The surface covered by this binder is a patch of helices and loops on a Pseudoalteromonas protein that contains an antitoxin Xre/MbcA/ParS-like toxin-binding domain. The helices offer aromatic and aliphatic side chains, while an adjoining loop presents an isoleucine among mostly polar neighbours.

Target sequence: MNVLQRAENRFDFLSIVSEEKVTKSSDPLSEIDFIHNGVTKAGVLALAETLHWDKKLIAENLDITVHFLMRNKSKRLNKHLSENVLDIARLAQFGVEYFDNIDSFNYWLDNPSIELNGDSPRNYMNSILGRLLIKQTVNKLRYGYTV

The binder began as a 69-residue miniprotein with two helices lying against this patch.

Starting sequence: SEEEREEIKREIRRAIEEIEEAKNDIWEIIQYIRKYAPDDPEGQELERALRKIYRALEALAIRLVKMLS

Predicted complex (target, then binder):
Amino acid sequence: MNVLQRAENRFDFLSIVSEEKVTKSSDPLSEIDFIHNGVTKAGVLALAETLHWDKKLIAENLDITVHFLMRNKSKRLNKHLSENVLDIARLAQFGVEYFDNIDSFNYWLDNPSIELNGDSPRNYMNSILGRLLIKQTVNKLRYGYTV
Amino acid sequence: SEEEREEIKREIRRAIEEIEEAKNDIWEIIQYIRKYAPDDPEGQELERALRKIYRALEALAIRLVKMLS
Repeated sequence: MNVLQRAENRFDFLSIVSEEKVTKSSDPLSEIDFIHNGVTKAGVLALAETLHWDKKLIAENLDITVHFLMRNKSKRLNKHLSENVLDIARLAQFGVEYFDNIDSFNYWLDNPSIELNGDSPRNYMNSILGRLLIKQTVNKLRYGYTV
Repeated sequence: SEEEREEIKREIRRAIEEIEEAKNDIWEIIQYIRKYAPDDPEGQELERALRKIYRALEALAIRLVKMLS
């Protein structure tokens, strides 16, 4: 795989989930202001659709019910849930850039990983530490297969 | 032709399934080594080799999935 091709990710998942209020290039203060305002449920659903995640999957990754997610789609999530949604969007940005496309990222997320002792990486999506572990595991792939 | 392209995609999907089966077999061997020979230097060396093969199969499967995208 050519390094230049790896760098060409056309998606901005932060822009998608925030309905264009923040981007992958936004500074931390802008993101903090947006989190205090809150992510809409519609933004969560747009992110899931873009990632090819059904409503059940995104609800599980956020530890909420599908019913909660689907009612009053214009409603804004509380601060904690909004932070988790943005963290998932940032992780997806990082993962899709490494794997070059959404389907390859999802494939890796949903299959056993030797670095995780046979667990699928998706199992760790519902916590902050789990998402850090996912990112660290992707970094091991990037630097562990160079030769 | 479109028929030829679809046949190639079916072969790629079949290859991905075979790779996943091989990964599962390798994982089972690794678990056997860890259960019955955890402190044996030859077992440890074999486990390291099997882990390298597993990682290579992971990388190959990802590349094949990209061809379907």

All structures and binding outcomes here were computed, and none was measured in an experiment. A script chose the substitutions, making each design from the best one so far, called the baseline. Residues numbered up to 69 below belong to the binder, and those with higher numbers to the target.

The first design changed glutamate 58 to asparagine. In the binder's second helix, Glu58 had rested against target Ile114 and hydrogen-bonded to its backbone. Predicted binding was stronger, and this became the baseline. Asn58 only grazed Trp108, but binder Arg34 gained a hydrogen bond to Asn117, Tyr54 bonded to the Pro112 backbone, and Ile62 reached Tyr107. The benefit probably came from this wider resettling.

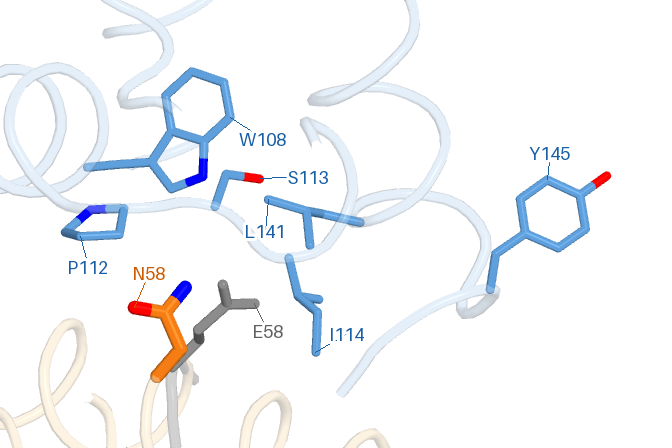
Glutamate 58 to asparagine near target Trp108 and Ile114, with the old side chain gray, the new one orange and target residues blue. Each close-up shows one of several predicted models, with close polar atoms joined by dashes; the text counts only contacts that most of the models share.

Next came glutamine 31 to lysine, asparagine 58 back to glutamate, and alanine 59 to valine. Gln31 had no lasting target contact, Asn58 brushed Trp108, and Ala59 sat against Val147. The design was a poorer predicted binder and was dropped. It could not be placed reliably on the target, leaving the cause unclear.

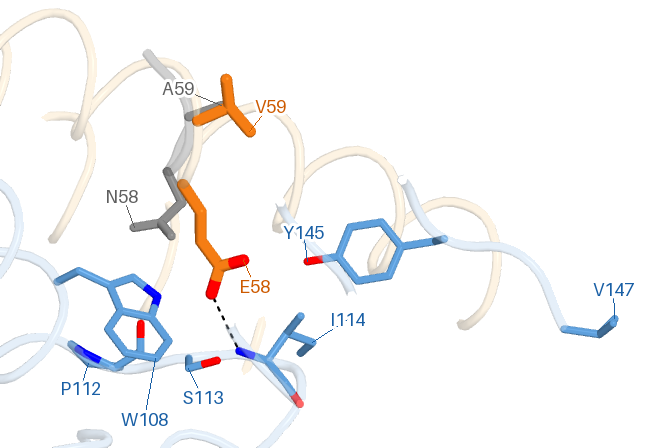
Asparagine 58 to glutamate and alanine 59 to valine, with target Trp108, Ile114 and Val147.

Isoleucine 16 to phenylalanine was paired with arginine 55 to phenylalanine. Ile16, in the first helix, lay against target Tyr107, while Arg55 touched Ile114 and formed a salt bridge with Glu115. Predicted binding was far weaker, with no dependable bound arrangement. Losing the charge pair may have hurt, though either new ring could also have crowded the interface.

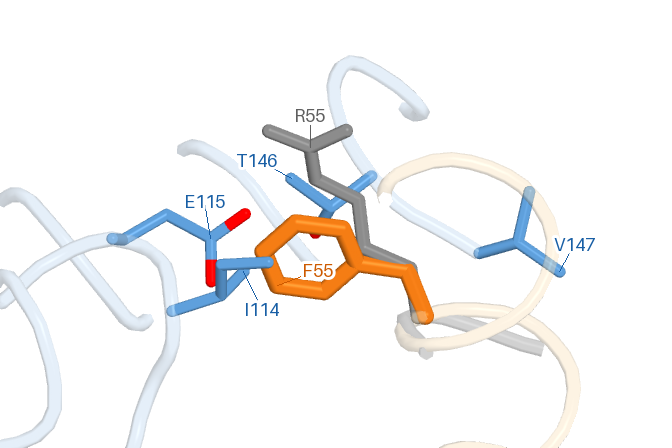
Arginine 55 to phenylalanine, overlaid on the earlier design's pose beside target Ile114 and Glu115.

Lysine 52 to alanine shortened a second-helix side chain that had no regular partner on the target. Predicted binding was essentially unchanged, and the baseline stayed. Alanine found no partner either, suggesting that this position contributed little.

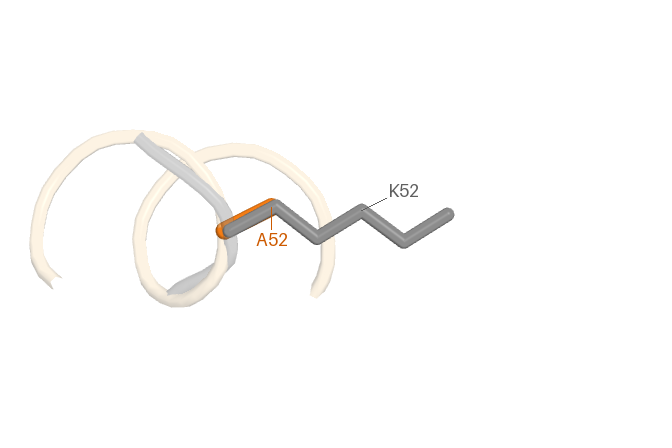
Lysine 52 to alanine, with no target residue near enough to draw.

Tyrosine 54 to serine removed a ring that leaned on target Ile114, in a residue that also hydrogen-bonded to the Pro112 backbone. The result was a much poorer predicted binder whose placement was uncertain. In this baseline, the interface apparently depended on contacts that the short serine could not supply.

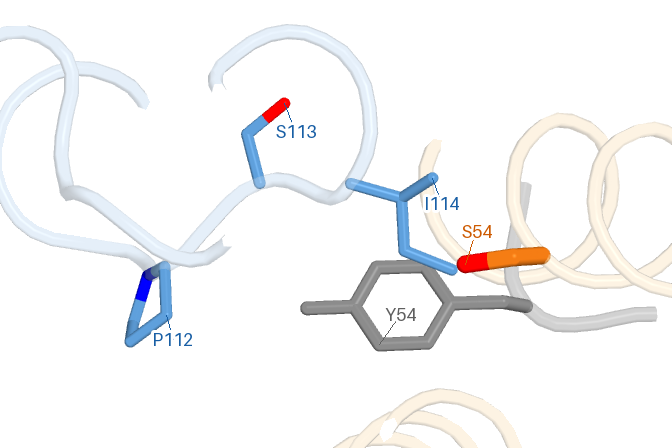
Tyrosine 54 to serine beside target Pro112, Ser113 and Ile114.

Another design combined arginine 55 to tyrosine with alanine 56 to leucine. Arg55 engaged target Ile114 and Glu115, and Ala56 just reached Val147. Predicted binding weakened sharply, and no clear binding geometry emerged. Tyrosine cannot form arginine's salt bridge, a plausible cause, although the bulkier leucine may have contributed.

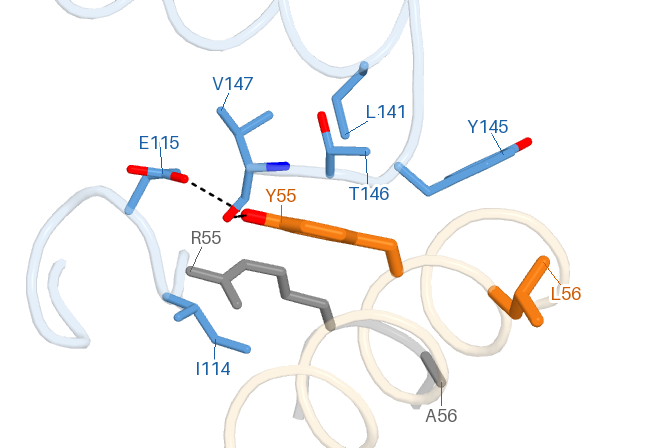
Arginine 55 to tyrosine and alanine 56 to leucine, with target Glu115, Tyr145 and Val147.

Alanine 59 to valine was then tried alone, enlarging the side chain that met target Val147. This made a poorer predicted binder. Valine contacted Tyr145 instead, and its branched shape may have suited the space, or the helix, less well.

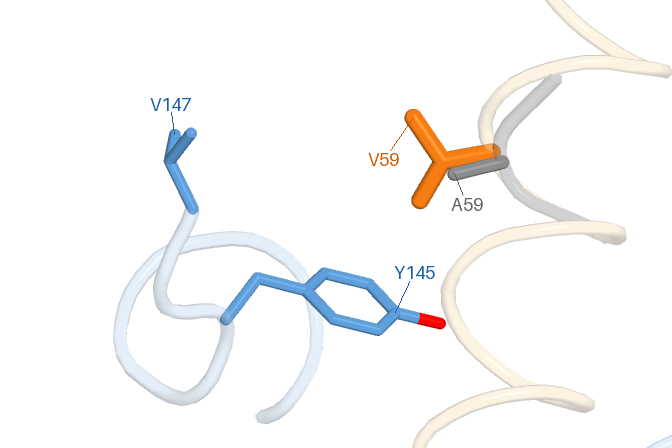
Alanine 59 to valine near target Tyr145 and Val147.

Alanine 37 to leucine altered a binder loop residue with no persistent target contact. Predicted binding held about level, so alanine stayed. Leucine also remained clear of the target, presumably giving its added hydrophobic surface nothing there to cover.

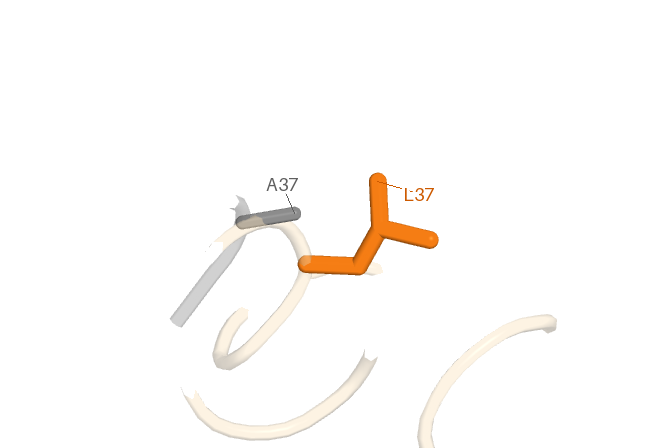
Alanine 37 to leucine, with no target residue within drawing range.

The next design joined tryptophan 27 to tyrosine, arginine 63 to alanine, and lysine 66 to glycine. Trp27 covered target Ile114, Asn117 and Gly118, and Arg63 had no stable contact. Lys66 touched Ser104 and formed a salt bridge with Asp100. Predicted binding was much the same, and none of these was kept. Tyr27 preserved the ring contacts and bonded to the Asn117 backbone, the backbones of Gly66 and Ile62 bonded to Ser104, and Ser69 met Asp103. Losing the salt bridge and Arg34's bond to Asn117 may have offset these gains.

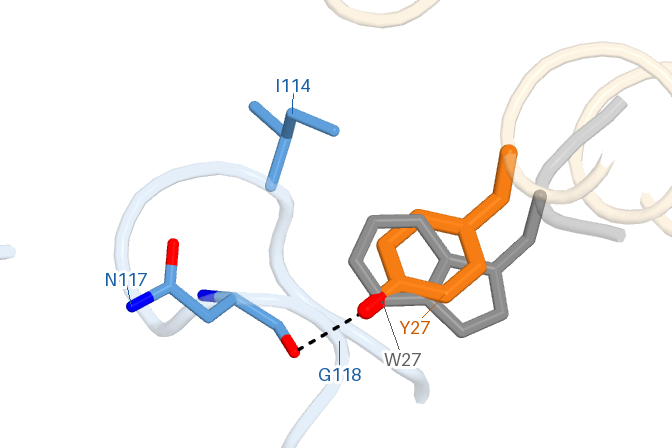
Tryptophan 27 to tyrosine beside target Ile114, Asn117 and Gly118.

Tyrosine 54 to serine, asparagine 58 to glutamate, and isoleucine 62 to alanine then changed one face of the second helix. Tyr54 had contacted target Pro112 and Ile114, Asn58 had grazed Trp108, and Ile62 had nestled against Phe99, Tyr107 and Trp108. This was a better predicted binder, and all three were carried forward.

Glu58 now hydrogen-bonded to Trp108, Ser113 and the Ile114 backbone, and lay against Leu141. Ala62 touched Phe99 and bonded through its backbone to Ser104, while Ser54 still met Ile114. Binder Lys23 took over bonding to the Pro112 backbone, and Ile30 and Arg51 gained contacts with Ile114, though some first-helix contacts were lost. Serine 54 had been very costly alone, so context mattered. Perhaps the smaller flanking residues let the helix settle where glutamate could reach its hydrogen-bond donors.

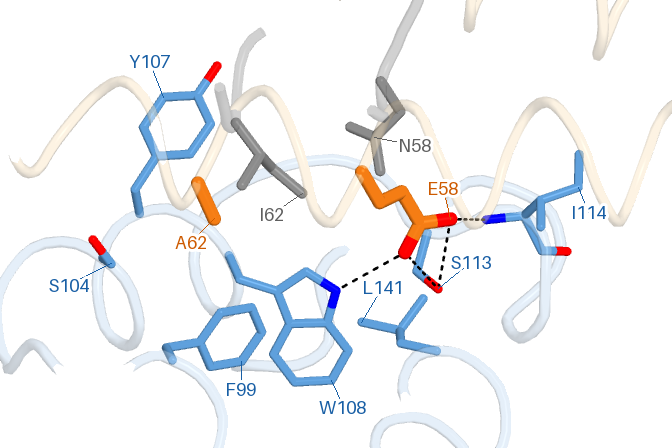
Isoleucine 62 to alanine and asparagine 58 to glutamate, with target Phe99, Ser104, Trp108 and Ser113.

Isoleucine 16 to valine, glutamate 20 to glutamine, and alanine 62 to glutamine followed. Ile16 touched target Tyr107, Glu20 hydrogen-bonded to it, and Ala62 sat against Phe99 and Ser104. Predicted binding was much weaker, without a trustworthy placement. Glutamine may have been too long and polar for position 62, but its effect could not be separated from the others.

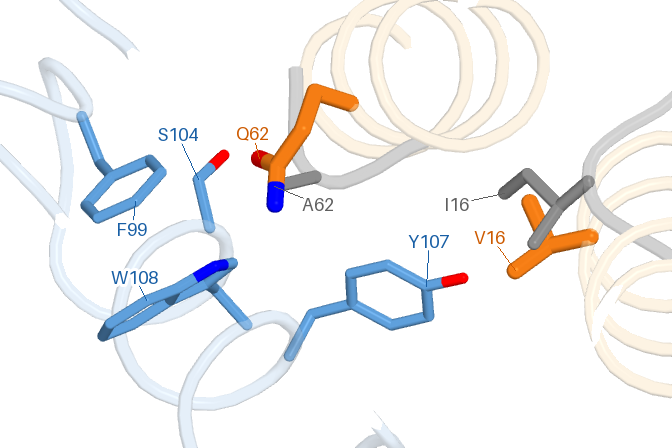
Alanine 62 to glutamine and isoleucine 16 to valine near target Phe99, Ser104 and Tyr107.

In the first helix, glutamate 18 to lysine accompanied tryptophan 27 to tyrosine. Glu18 had no consistent target contact, while Trp27 lay over Ile114 and Asn117. The pair gave stronger predicted binding and entered the baseline. Tyr27 kept those contacts and added Gly118, whereas Lys18 stayed off the interface. The smaller ring may have fitted the loop better, though the charge reversal could also have helped.

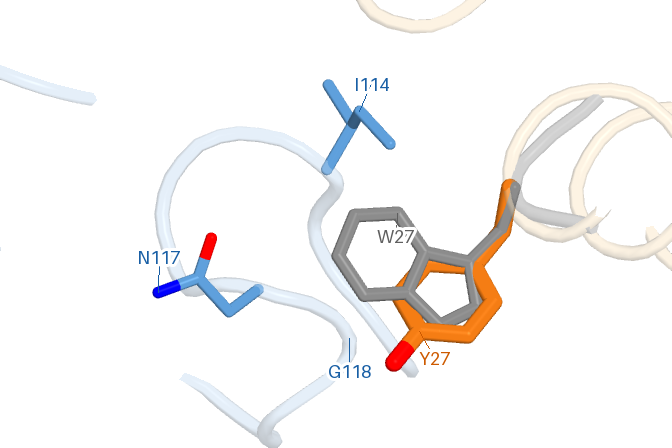
Tryptophan 27 to tyrosine, shown with target Ile114, Asn117 and Gly118.

Arginine 34 to lysine kept the charge on a side chain that only skimmed target Asn117. It made no appreciable difference to predicted binding, and arginine remained. Lysine made the same glancing contact, suggesting that either residue would serve.

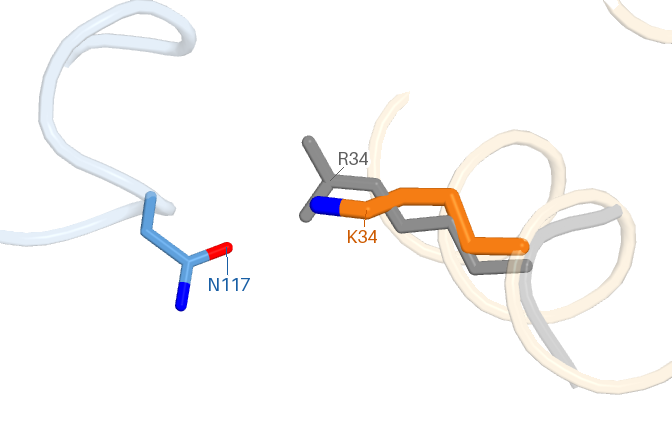
Arginine 34 to lysine beside target Asn117.

Arginine 55 to lysine made the same exchange where the binder met target Glu115, Lys140 and Leu141. The design was a far poorer predicted binder. Lysine retained the Glu115 salt bridge but lost the other partners. Charge alone was evidently insufficient, and arginine's longer reach and broad guanidinium group probably mattered.

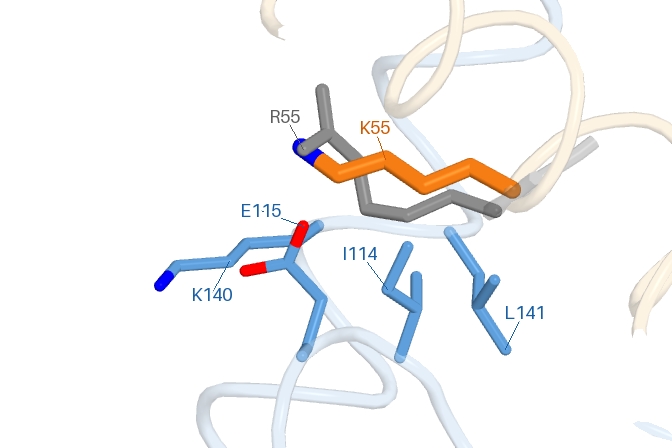
Arginine 55 to lysine among target Glu115, Lys140 and Leu141.

Lysine 66 to glycine, this time alone, removed a side chain that paired with target Asp100 and touched Asn101. Predicted binding grew stronger, and glycine was kept. Its backbone hydrogen-bonded to Ser104, and binder Ser69 bonded to Asp103, although Ile16 lost contact with Tyr107 and Val65 with Asp103. Removing the side chain may have let the helix end approach more closely, a change that had brought no net gain in the earlier combination.

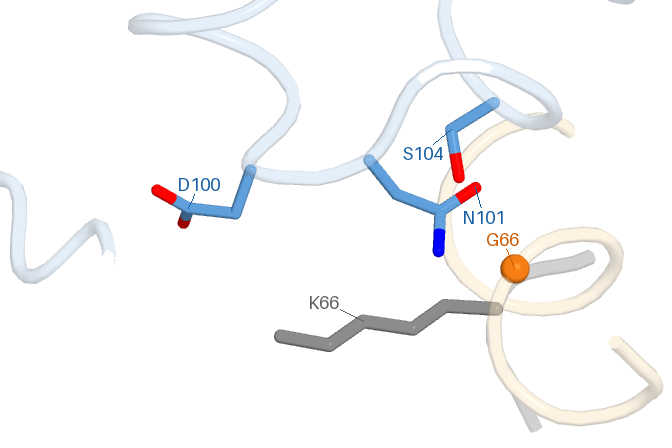
Lysine 66 to glycine near target Asp100, Asn101 and Ser104.

Glutamate 58 to tyrosine replaced the residue bonded to target Trp108, Ser113 and the Ile114 backbone. Far weaker predicted binding followed. Tyrosine touched Tyr107 and Ser113 and bonded to the backbones of Trp108 and Asn111. However, Lys23 lost its bond to Pro112, Arg51 its salt bridge with Glu115, and Ser54 its contact with Ile114. The ring probably displaced the binder from that loop.

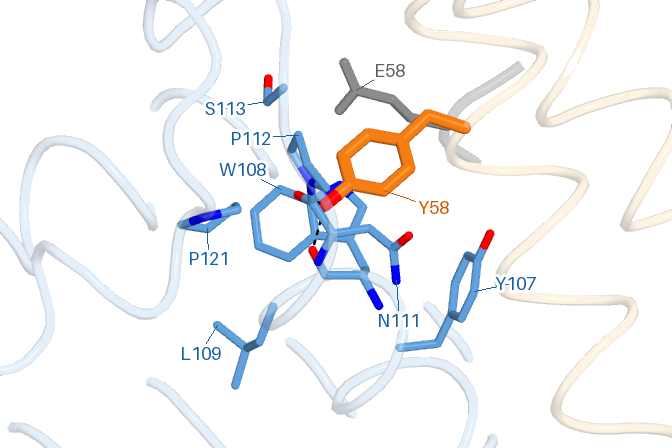
Glutamate 58 to tyrosine, with target Tyr107, Trp108, Asn111 and Ser113.

Arginine 55 to asparagine came with glutamate 58 to methionine. Arg55 had spanned target Glu115, Lys140 and Leu141, and Glu58 had bonded to Trp108, Ser113 and Ile114. This was a poorer predicted binder. Asn55 hydrogen-bonded to Glu115 and touched Leu141, while Met58 lay among Trp108, Asn111, Pro112, Ser113 and Pro121. The added packing apparently could not repay the lost salt bridge and hydrogen bonds.

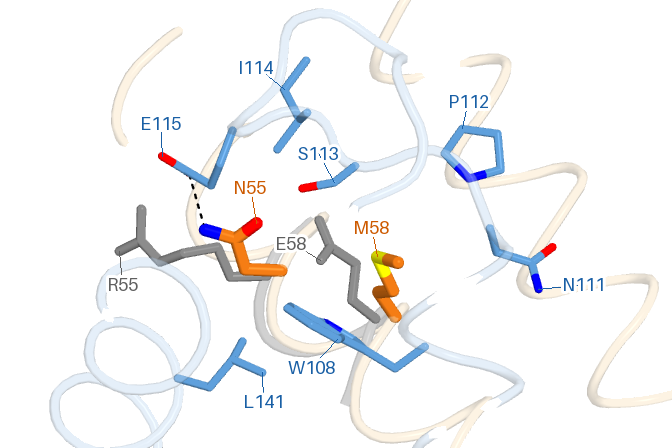
Glutamate 58 to methionine and arginine 55 to asparagine near target Trp108, Ser113, Glu115 and Leu141.

The best design overall was the one that added lysine 66 to glycine on its own. A far better predicted binder than the start, it differed by Lys18, Tyr27, Ser54, Ala62 and Gly66, with position 58 back at glutamate, and its interface was modelled with confidence.

Final sequence: SEEEREEIKREIRRAIEKIEEAKNDIYEIIQYIRKYAPDDPEGQELERALRKISRALEALAARLVGMLS

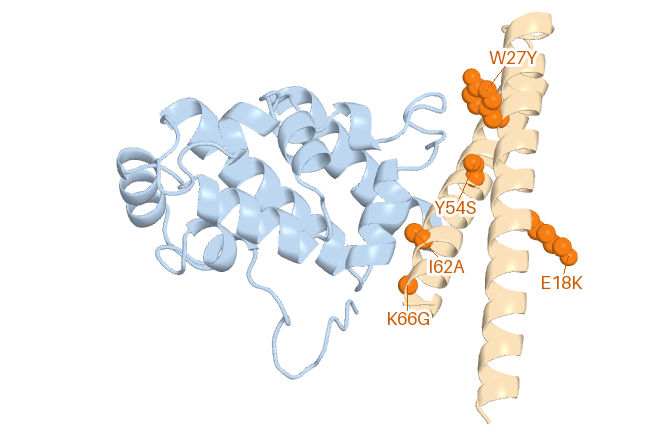
The final complex, with the target pale blue, the binder pale orange and side chains that differ from the start as orange spheres.

For this target, the predictions favor an interface built around binder positions 55 and 58. Arginine at 55 pairs with target Glu115 while reaching Lys140 and Leu141, and glutamate at 58 accepts hydrogen bonds from Trp108, Ser113 and the Ile114 backbone. Around them, the preference is for small residues: serine at 54 and alanine at 62, adopted together with that glutamate, and glycine at 66 beside Ser104. On the first helix, the favored arrangement has an aromatic ring at 27 over Ile114 and Asn117, with Glu20 bonding to Tyr107 and Lys23 to the Pro112 backbone. The predictions argue against replacing Arg55, even with lysine, putting tyrosine at 58 or valine at 59, and shrinking position 54 in isolation.